Q: What is the target?

A: It is a DUF1542 domain-containing protein from Streptococcus pseudopneumoniae, possibly just one domain of it. The site is mostly helical, spanning Lys56 to Asp70 and Asp79 to Asn90, with loops at its edge.

Q: The target sequence is RDAQQGGERAIQNVGQTGVAKPTAQHALEDAAQRKRDAIDQDKGLIDTEKQAAKEKVNEALEAAKRTLQDATNEDGIRDAQQGGERAIQNVGQTGVAKPTAQ

The starting binder, a nanobody numbered sequentially, is QVQLQESGGGLVQAGGSLRLSCAASGNIISILFSGWYRQAPGKERELVASITRRGSTKYADSVKGRFTISRDNAKNTVYLQMNSLKPEDTAVYYCAALISVPTDDGSDDYDFGLYWGQGTQVTVSS

Predicted structure:
């Protein structure tokens, strides 16, 4: 899965905390944008549901960015990025923090 | 299954104080981030205060100097001490946390989610 884990590769690649964080933040922002776009395209949702889901995406993104800012090592950066990406992907689920099967 | 339980809301006169608690229960590996949000009628939900696993805090400008967020890692509980309350603080307050949990499939992987409480009403009378 090396080619599909650009954020983790960037973290491992640098060895300096400050350099790895911008890459992880960009990955989180990209994941949030892709999820908001998917919500907008979901014909099974009415407008109020779409708006509520997008607000939850934005809140998950901000929680992840705060966690990322506080990280002091590669493990903390990885947890913030992976945790944020999964929390973003899980928006619209039953509130259980499980990966989607799809 | 992770659950967040808020307590401590209620009615208070302006200038008074309340302390909100949010207890996390379930099979939790770690709480990476905790926050208190509030939503007043007709307004968007806003982040009031947050605290990370390492204790770094952030506050909305409107509450700085009056509210203090803290956490007790042994109890998996986050607190919001609210002093010098104003009618403008009237809202439903929600606890949220970014939490890692074990996966259910027997692997050593973690799963993650942003979990929310049900909300507790805070009403500040003038």
């Amino acid at each position: 899965r090396d080619a599909q884990q650009g954020g983790e590769r960037a973290i491992q690649n640098v060895g300096q905390t400050g350099v790895a964080k911008p890459t992880a933040q960009h990955a989180l922002e990209d994941a949030a944008q892709r999820k908001r776009d998917a919500i907008d395209q979901d014909k099974g949702l009415i407008d109020t549901e779409k708006q509520a889901a997008k607000e939850k995406v934005n809140e998950a993104l901000e929680a992840a960015k705060r966690t990322l800012q506080d990280a002091t090592n590669e493990d903390g950066i990885r947890d913030a990025q992976q945790g944020g990406e999964r929390a973003i992907q899980n928006v619209g689920q039953t509130g259980v923090a499980k990966p989607t099967a799809q | 299954q992770v659950q967040l339980q808020e307590s401590g809301g209620g009615l208070v006169q302006a200038g008074g104080s309340l302390r909100l608690s949010c207890a996390a229960s379930g099979n939790i590996i770690s709480i990476l981030f905790s926050g208190w949000y509030r939503q007043a009628p007709g307004k968007e939900r806003e982040l009031v205060a947050s605290i990370t696993r390492r204790g770094s805090t952030k506050y909305a400008d409107s509450v700085k100097g009056r509210f203090t967020i803290s956490r007790d890692n042994a109890k998996n509980t986050v607190y919001l001490q609210m002093n010098s309350l104003k009618p403008e603080d009237t809202a439903v307050y929600y606890c949220a946390a970014l939490i890692s949990v074990p996966t259910d499939d027997g692997s050593d992987d973690y799963d993650f989610g942003l979990y929310w409480g049900q909300g507790t009403q805070v009403t500040v009378s003038s």

How do they meet?

A: All structures and binding outcomes here come from computation, not experiment. The binder's Phe33 rests against the target's Ala63 and Arg66, while its Thr52 and Arg54 engage Asp70. In CDR3, Asp111 pairs with the target's Arg86, Phe112 lies over Gln82, Gly83 and Arg86, and Leu114 covers Glu59 and Ala60. Framework Arg45 also pairs with Glu59. Each variant is compared with the parent, the best design so far.

Q: Evaluate Y110V: better binder, worse binder, or equivalent?

A: A much worse binder, by prediction. Tyr110 in CDR3 has no persistent target contact, yet with valine the nanobody finds no reliable placement. Contacts don't explain this, though the ring may support the loop's shape.

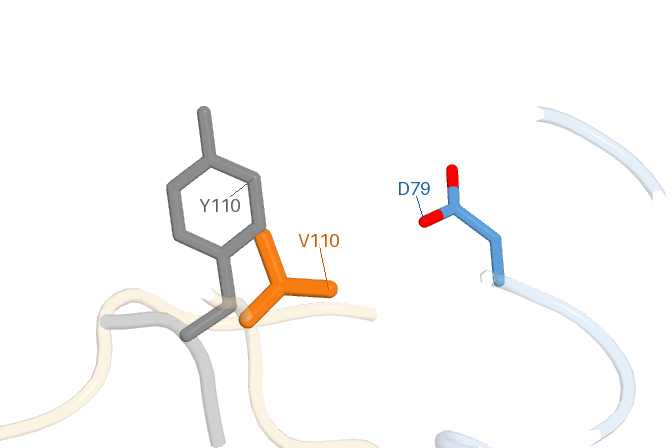
Y110V is overlaid on the parent's pose near target Asp79, with the old side chain gray, the new one orange and target residues blue. Here and below, any dashes link polar atoms that lie close in one sampled model; the text counts only contacts that most of the models share.

Q: Is it true that R54G would leave binding unaffected?

A: No, predicted binding rises sharply, and this becomes the parent. Arg54 in CDR2 lies against the target's Asp70 and Thr72, forming a salt bridge with Asp70. Glycine instead hydrogen-bonds to Asp70 through its backbone, and the binder's Ser56 settles against the same aspartate. A close backbone approach seems to suit this spot better than a long, flexible cation.

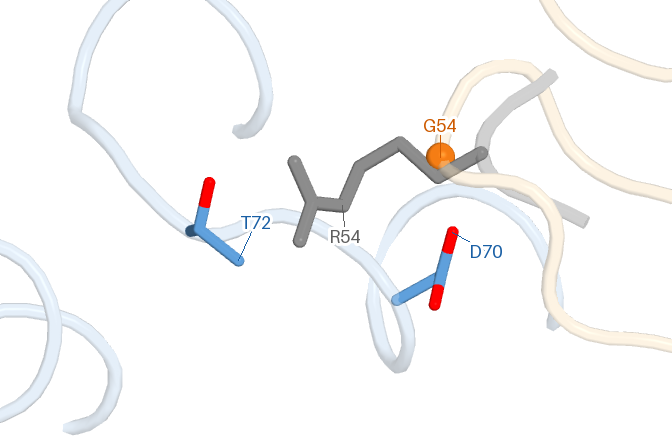
R54G is shown with target Asp70 and Thr72.

Q: Does S50Q confer improved recognition of the target?

A: No, predicted recognition worsens greatly. Ser50 in CDR2 hydrogen-bonds to the target's Arg66, and with glutamine no convincing complex forms. Glutamine can hydrogen-bond too, so its extra length is the likely problem.

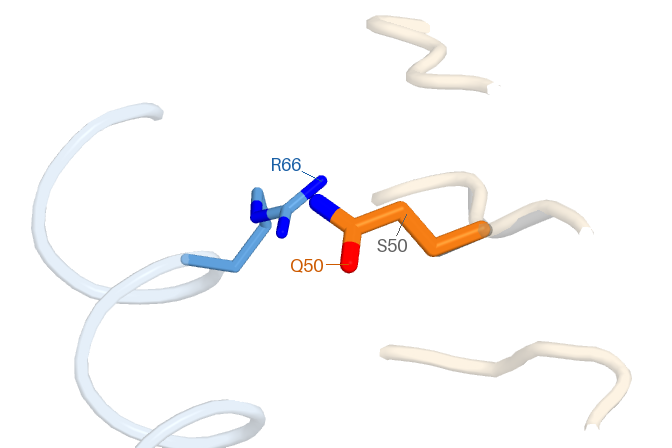
S50Q is overlaid on the parent's pose beside target Arg66.

Q: What's the binding verdict on F112P+L114T?

A: Unfavorable: far weaker predicted binding, with no dependable docking. In the parent's CDR3, Phe112 covers the target's Asp79, Gln82 and Gly83, and Leu114 touches Ala60. Proline removes the aromatic face and constrains the backbone, while threonine shrinks a nonpolar contact. Either could be responsible.

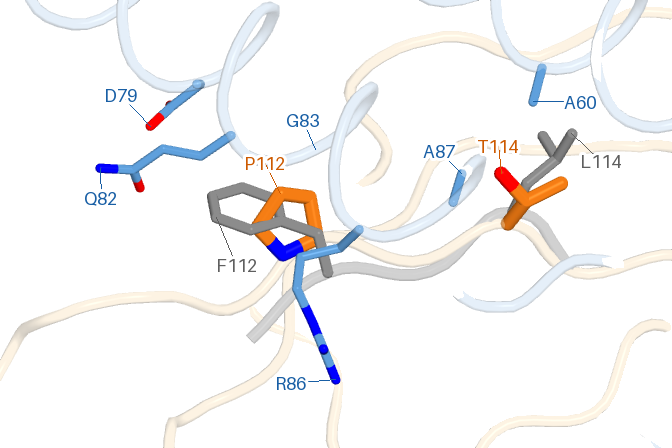
F112P+L114T is overlaid on the parent's pose with target Ala60, Asp79, Gln82, Gly83, Arg86 and Ala87.

Q: Is L98E+L114M an upgrade?

A: No, a large predicted downgrade, leaving the binding mode uncertain. Leu98 in CDR3 only grazes the target's Thr67, Gly83 and Ala87, but these offer no charged partner for a glutamate. Methionine keeps position 114 nonpolar near Ala60 and looks milder, although its effect can't be separated.

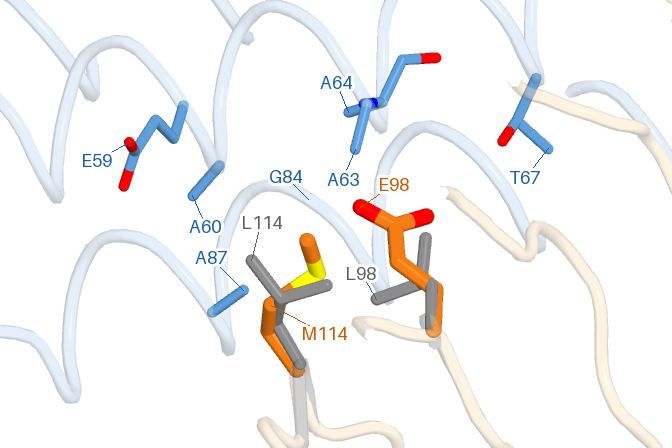
L98E+L114M is overlaid on the parent's pose with target residues including Ala60, Thr67 and Ala87.

Q: Is K58G+F112L likely to hurt the interaction?

A: Yes, it likely hurts badly, and the model gives no trustworthy arrangement. Glycine removes the CDR2 side chain lying along the target's Arg66. Leucine stays hydrophobic but lacks the flat ring that Phe112 lays over Gln82 and Gly83. The loss could come from either.

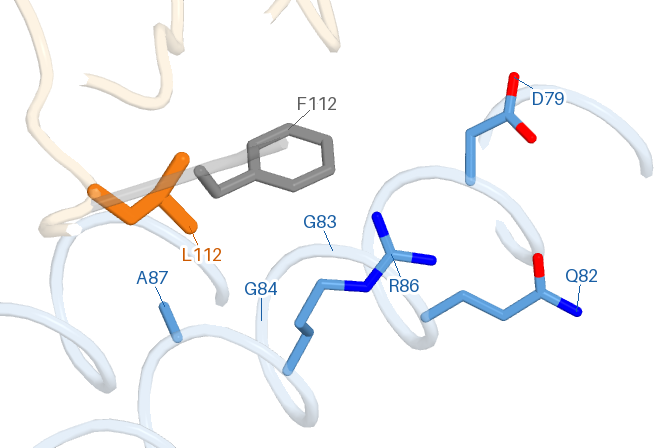
F112L is shown with target residues including Asp79, Gln82, Gly83 and Arg86.

Q: Evaluate L32E+S56D: better, worse, or equivalent?

A: Far worse, by prediction, with no settled complex. Leu32 in CDR1 touches the target's Asp79, and Ser56 in CDR2 touches Asp70. Each mutation puts a negative charge beside an aspartate, so repulsion is plausible at both places.

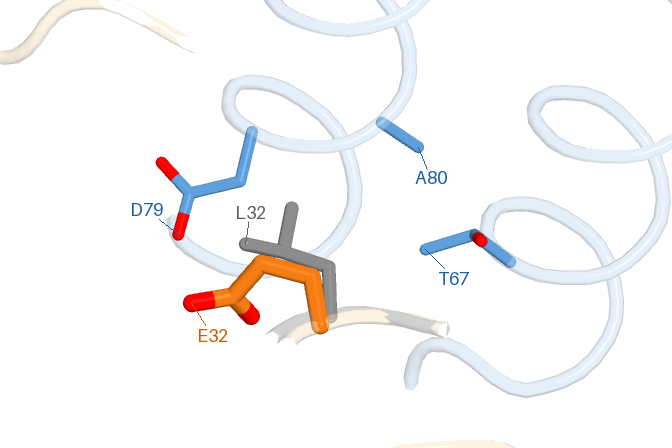
L32E is overlaid on the parent's pose with target Thr67, Asp79 and Ala80.

Q: Would L98S leave binding unaffected?

A: No, predicted binding drops steeply, and the nanobody no longer docks reliably. This mutation stands alone, so Leu98 matters despite its faint contact with the target's Thr67, Gly83 and Ala87. It may fill space between the helices or brace CDR3 in a way that small, polar serine cannot.

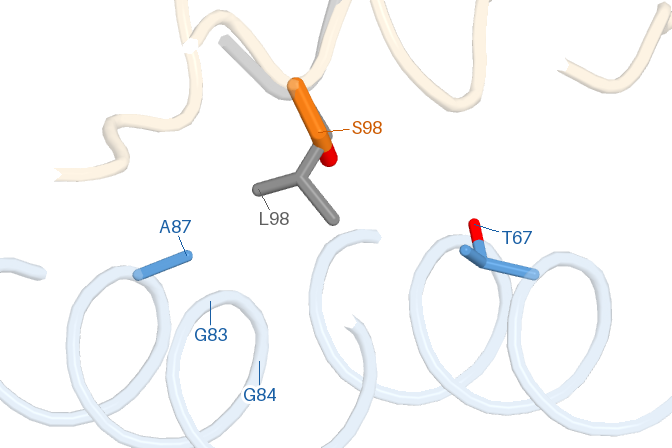
L98S is overlaid on the parent's pose with target Thr67, Gly83, Gly84 and Ala87.

Q: Does S56G+F112W improve recognition?

A: Yes, predicted recognition improves, and both mutations carry forward. Where Ser56 leans on the target's Asp70, Gly56 makes a backbone hydrogen bond, though Gly54 loses its own. Trp112 trades phenylalanine's Asp79 and Gln82 contacts for Arg86, keeps Gly83, and bonds to Asn90 through its backbone. The binder's Asp111 also gains a hydrogen bond to Asn90. A broad ring suits a helix face left open by glycine, but neither mutation can take sole credit.

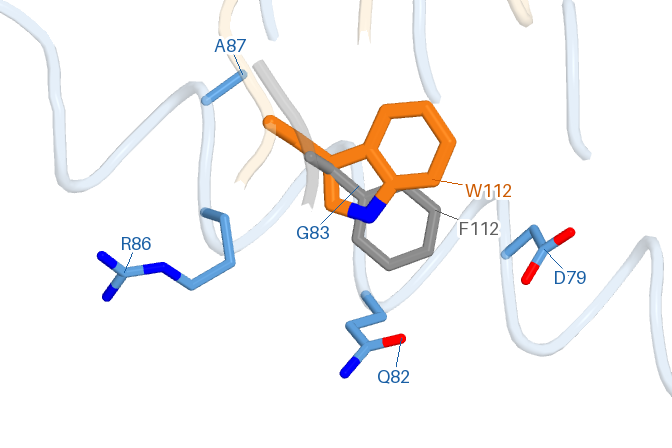
F112W is shown with target Asp79, Gln82, Gly83, Arg86 and Ala87.

Q: What's the verdict on F33Y+G113Y?

A: Indifferent: no real predicted change, so the parent stays. Tyr33 in CDR1 keeps phenylalanine's contacts with the target's Ala63 and Arg66. In CDR3, Gly113 merely brushes Ala87, whereas Tyr113 reaches Asn90. The binder gains hydrogen bonds from Ser50 to Arg66 and Gly54 to Asp70, and Leu98 meets Ala63. However, Leu32 and Arg53 let go of Asp79, and Trp112 leaves Arg86. Gains and losses appear to cancel.

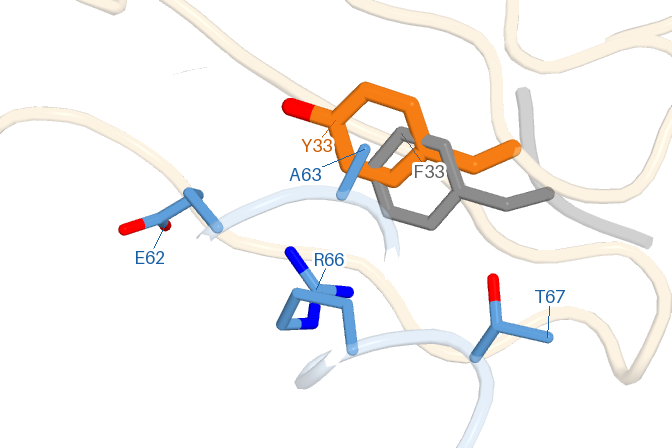
F33Y is shown with target Glu62, Ala63, Arg66 and Thr67.

Q: Is G56S+S100L an upgrade?

A: No, a large predicted downgrade. The restored Ser56 touches and hydrogen-bonds to the target's Asp70, replacing glycine's backbone bond. Position 100 in CDR3 makes no lasting target contact with either side chain. The contacts don't account for so large a drop, which could reflect a preference for glycine at 56 or a disturbed CDR3.

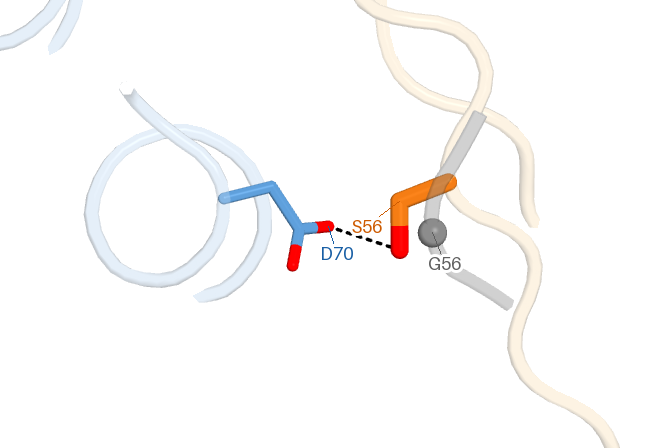
G56S is shown with target Asp70.

Q: Is G56D+L114V likely to hurt the interaction?

A: Yes, it is predicted to hurt severely, and no credible complex remains. Aspartate brings negative charge to where Gly56 bonds with the target's Asp70. Valine is shorter than Leu114 and may not reach Glu59 and Ala60. Both variants containing Asp56 fare badly, which fits repulsion, but each carries a second mutation.

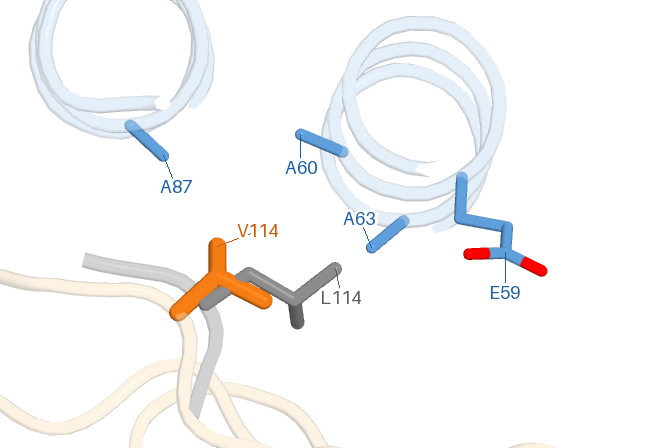
L114V is overlaid on the parent's pose with target Glu59, Ala60, Ala63 and Ala87.

Q: Evaluate T52V+L98F: better, worse, or equivalent?

A: A much worse predicted binder. Valine in CDR2 touches the target's Arg66 and Asp70 but lacks the hydroxyl for Thr52's hydrogen bond to Asp70. Phe98 spreads from leucine's Gly83 contact onto Thr67 and Gly84, and the nanobody shifts. Trp112 moves from Arg86 to Asp79, Leu32 leaves Asp79, and Asp111 loses its bond to Asn90. The missing hydroxyl, the bulkier ring or both may unseat it.

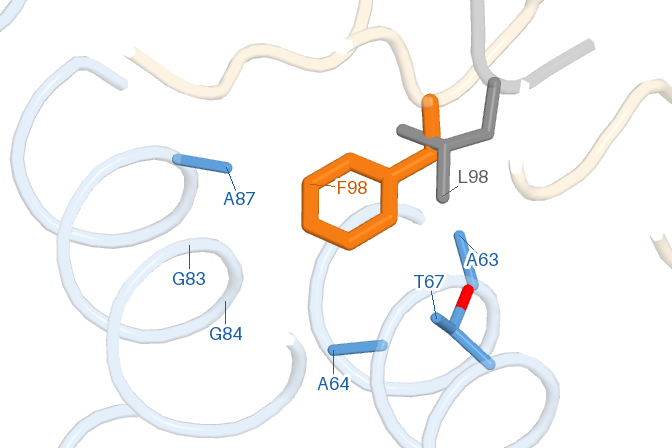
L98F is shown with target residues including Thr67, Gly83 and Gly84.

Q: Is it true that S30K+I99A would leave binding unaffected?

A: No, predicted binding rises, making this the new parent. Ser30 in CDR1 has no stable contact, whereas Lys30 forms a salt bridge with the target's Asp79. The nanobody repositions, and its Arg53 gives up its own bridge to that aspartate. Neither Ile99 nor Ala99 in CDR3 holds a target contact. Lysine offers the more visible explanation, but alanine could contribute through loop shape.

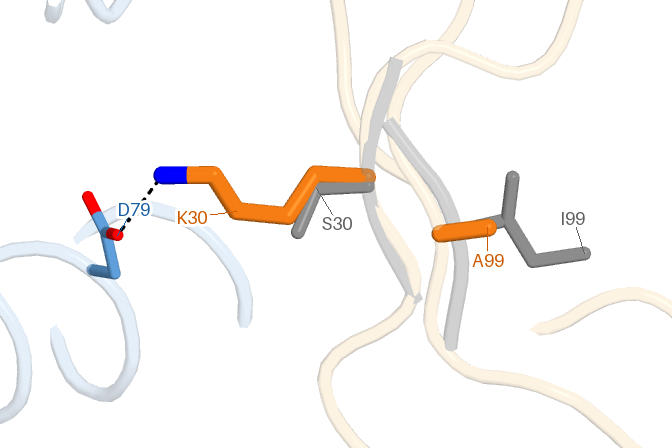
S30K+I99A is shown near target Asp79, with the parent overlaid on the new pose.

Q: Does K58P confer improved recognition?

A: No, predicted recognition is essentially unaffected, and Lys58 stays. Lysine lies against the target's Arg66, bringing like charges close together. Proline keeps the contact without the charge, and the binder shifts. This suggests that the lysine's charge is neither a major asset nor a major cost.

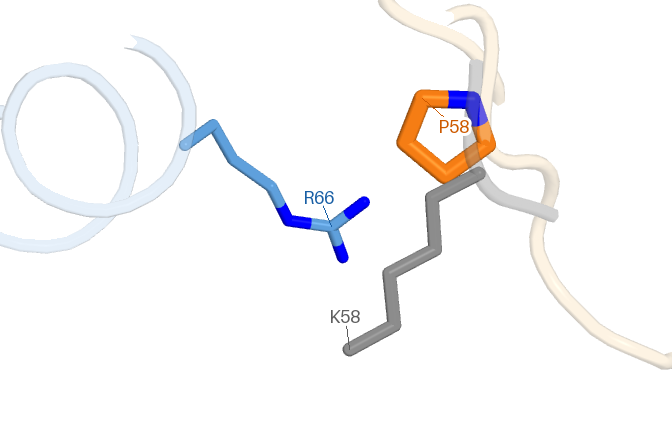
K58P is shown with target Arg66.

Q: What's the binding verdict on L32I+D111N?

A: Indifferent: little predicted change, so neither mutation is kept. Ile32 preserves leucine's contacts with the target's Thr67 and Asp79. Asn111 loses aspartate's salt bridge to Arg86 and hydrogen bond to Asn90, only skimming Arg86 and Val96, while Trp112 gains contact with Asp79. Those polar links appear dispensable or compensated here.

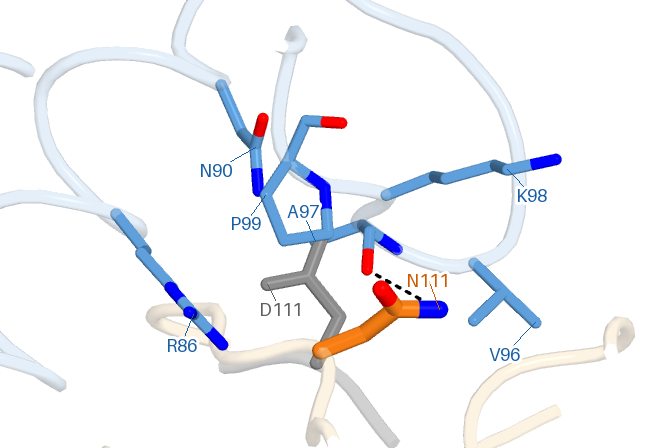
D111N is shown with target residues including Arg86, Asn90 and Val96.

Q: Which design is best overall?

A: The one carrying S30K+R54G+S56G+I99A+F112W. It is predicted to bind far better than the start, with a confidently modelled interface.

Its sequence is QVQLQESGGGLVQAGGSLRLSCAASGNIIKILFSGWYRQAPGKERELVASITRGGGTKYADSVKGRFTISRDNAKNTVYLQMNSLKPEDTAVYYCAALASVPTDDGSDDYDWGLYWGQGTQVTVSS

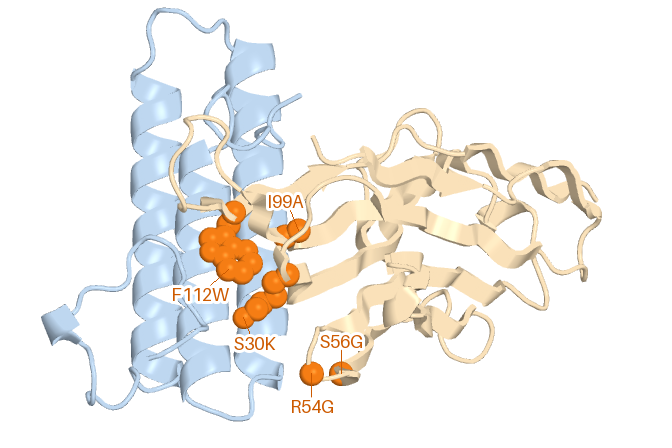
The final complex has the target in pale blue, the binder in pale orange and the side chains that differ from the start as orange spheres.

Q: What does this target want from a binder?

A: The predictions favor a compact CDR2 around the target's Asp70, with glycines at 54 and 56 permitting backbone hydrogen bonds and Thr52 supplying a hydroxyl. By Arg66, they favor small Ser50 and an aromatic at 33, while 58 accepts lysine or proline. Near Asp79, the best design has positive Lys30 and aliphatic Leu32.

In CDR3, the predictions favor a broad aromatic at 112 over Gln82, Gly83 and Arg86, and keeping Leu98 and Tyr110 despite their modest contacts. Leu114 over Glu59 and Ala60 also seems worth keeping, with framework Arg45 pairing with Glu59.

They disfavor glutamine at 50, serine at 98 and valine at 110. On evidence from paired mutations only, they also argue against acids facing Asp70 or Asp79, a charge or bulky ring at 98, valine at 52, and losing the aromatic at 112.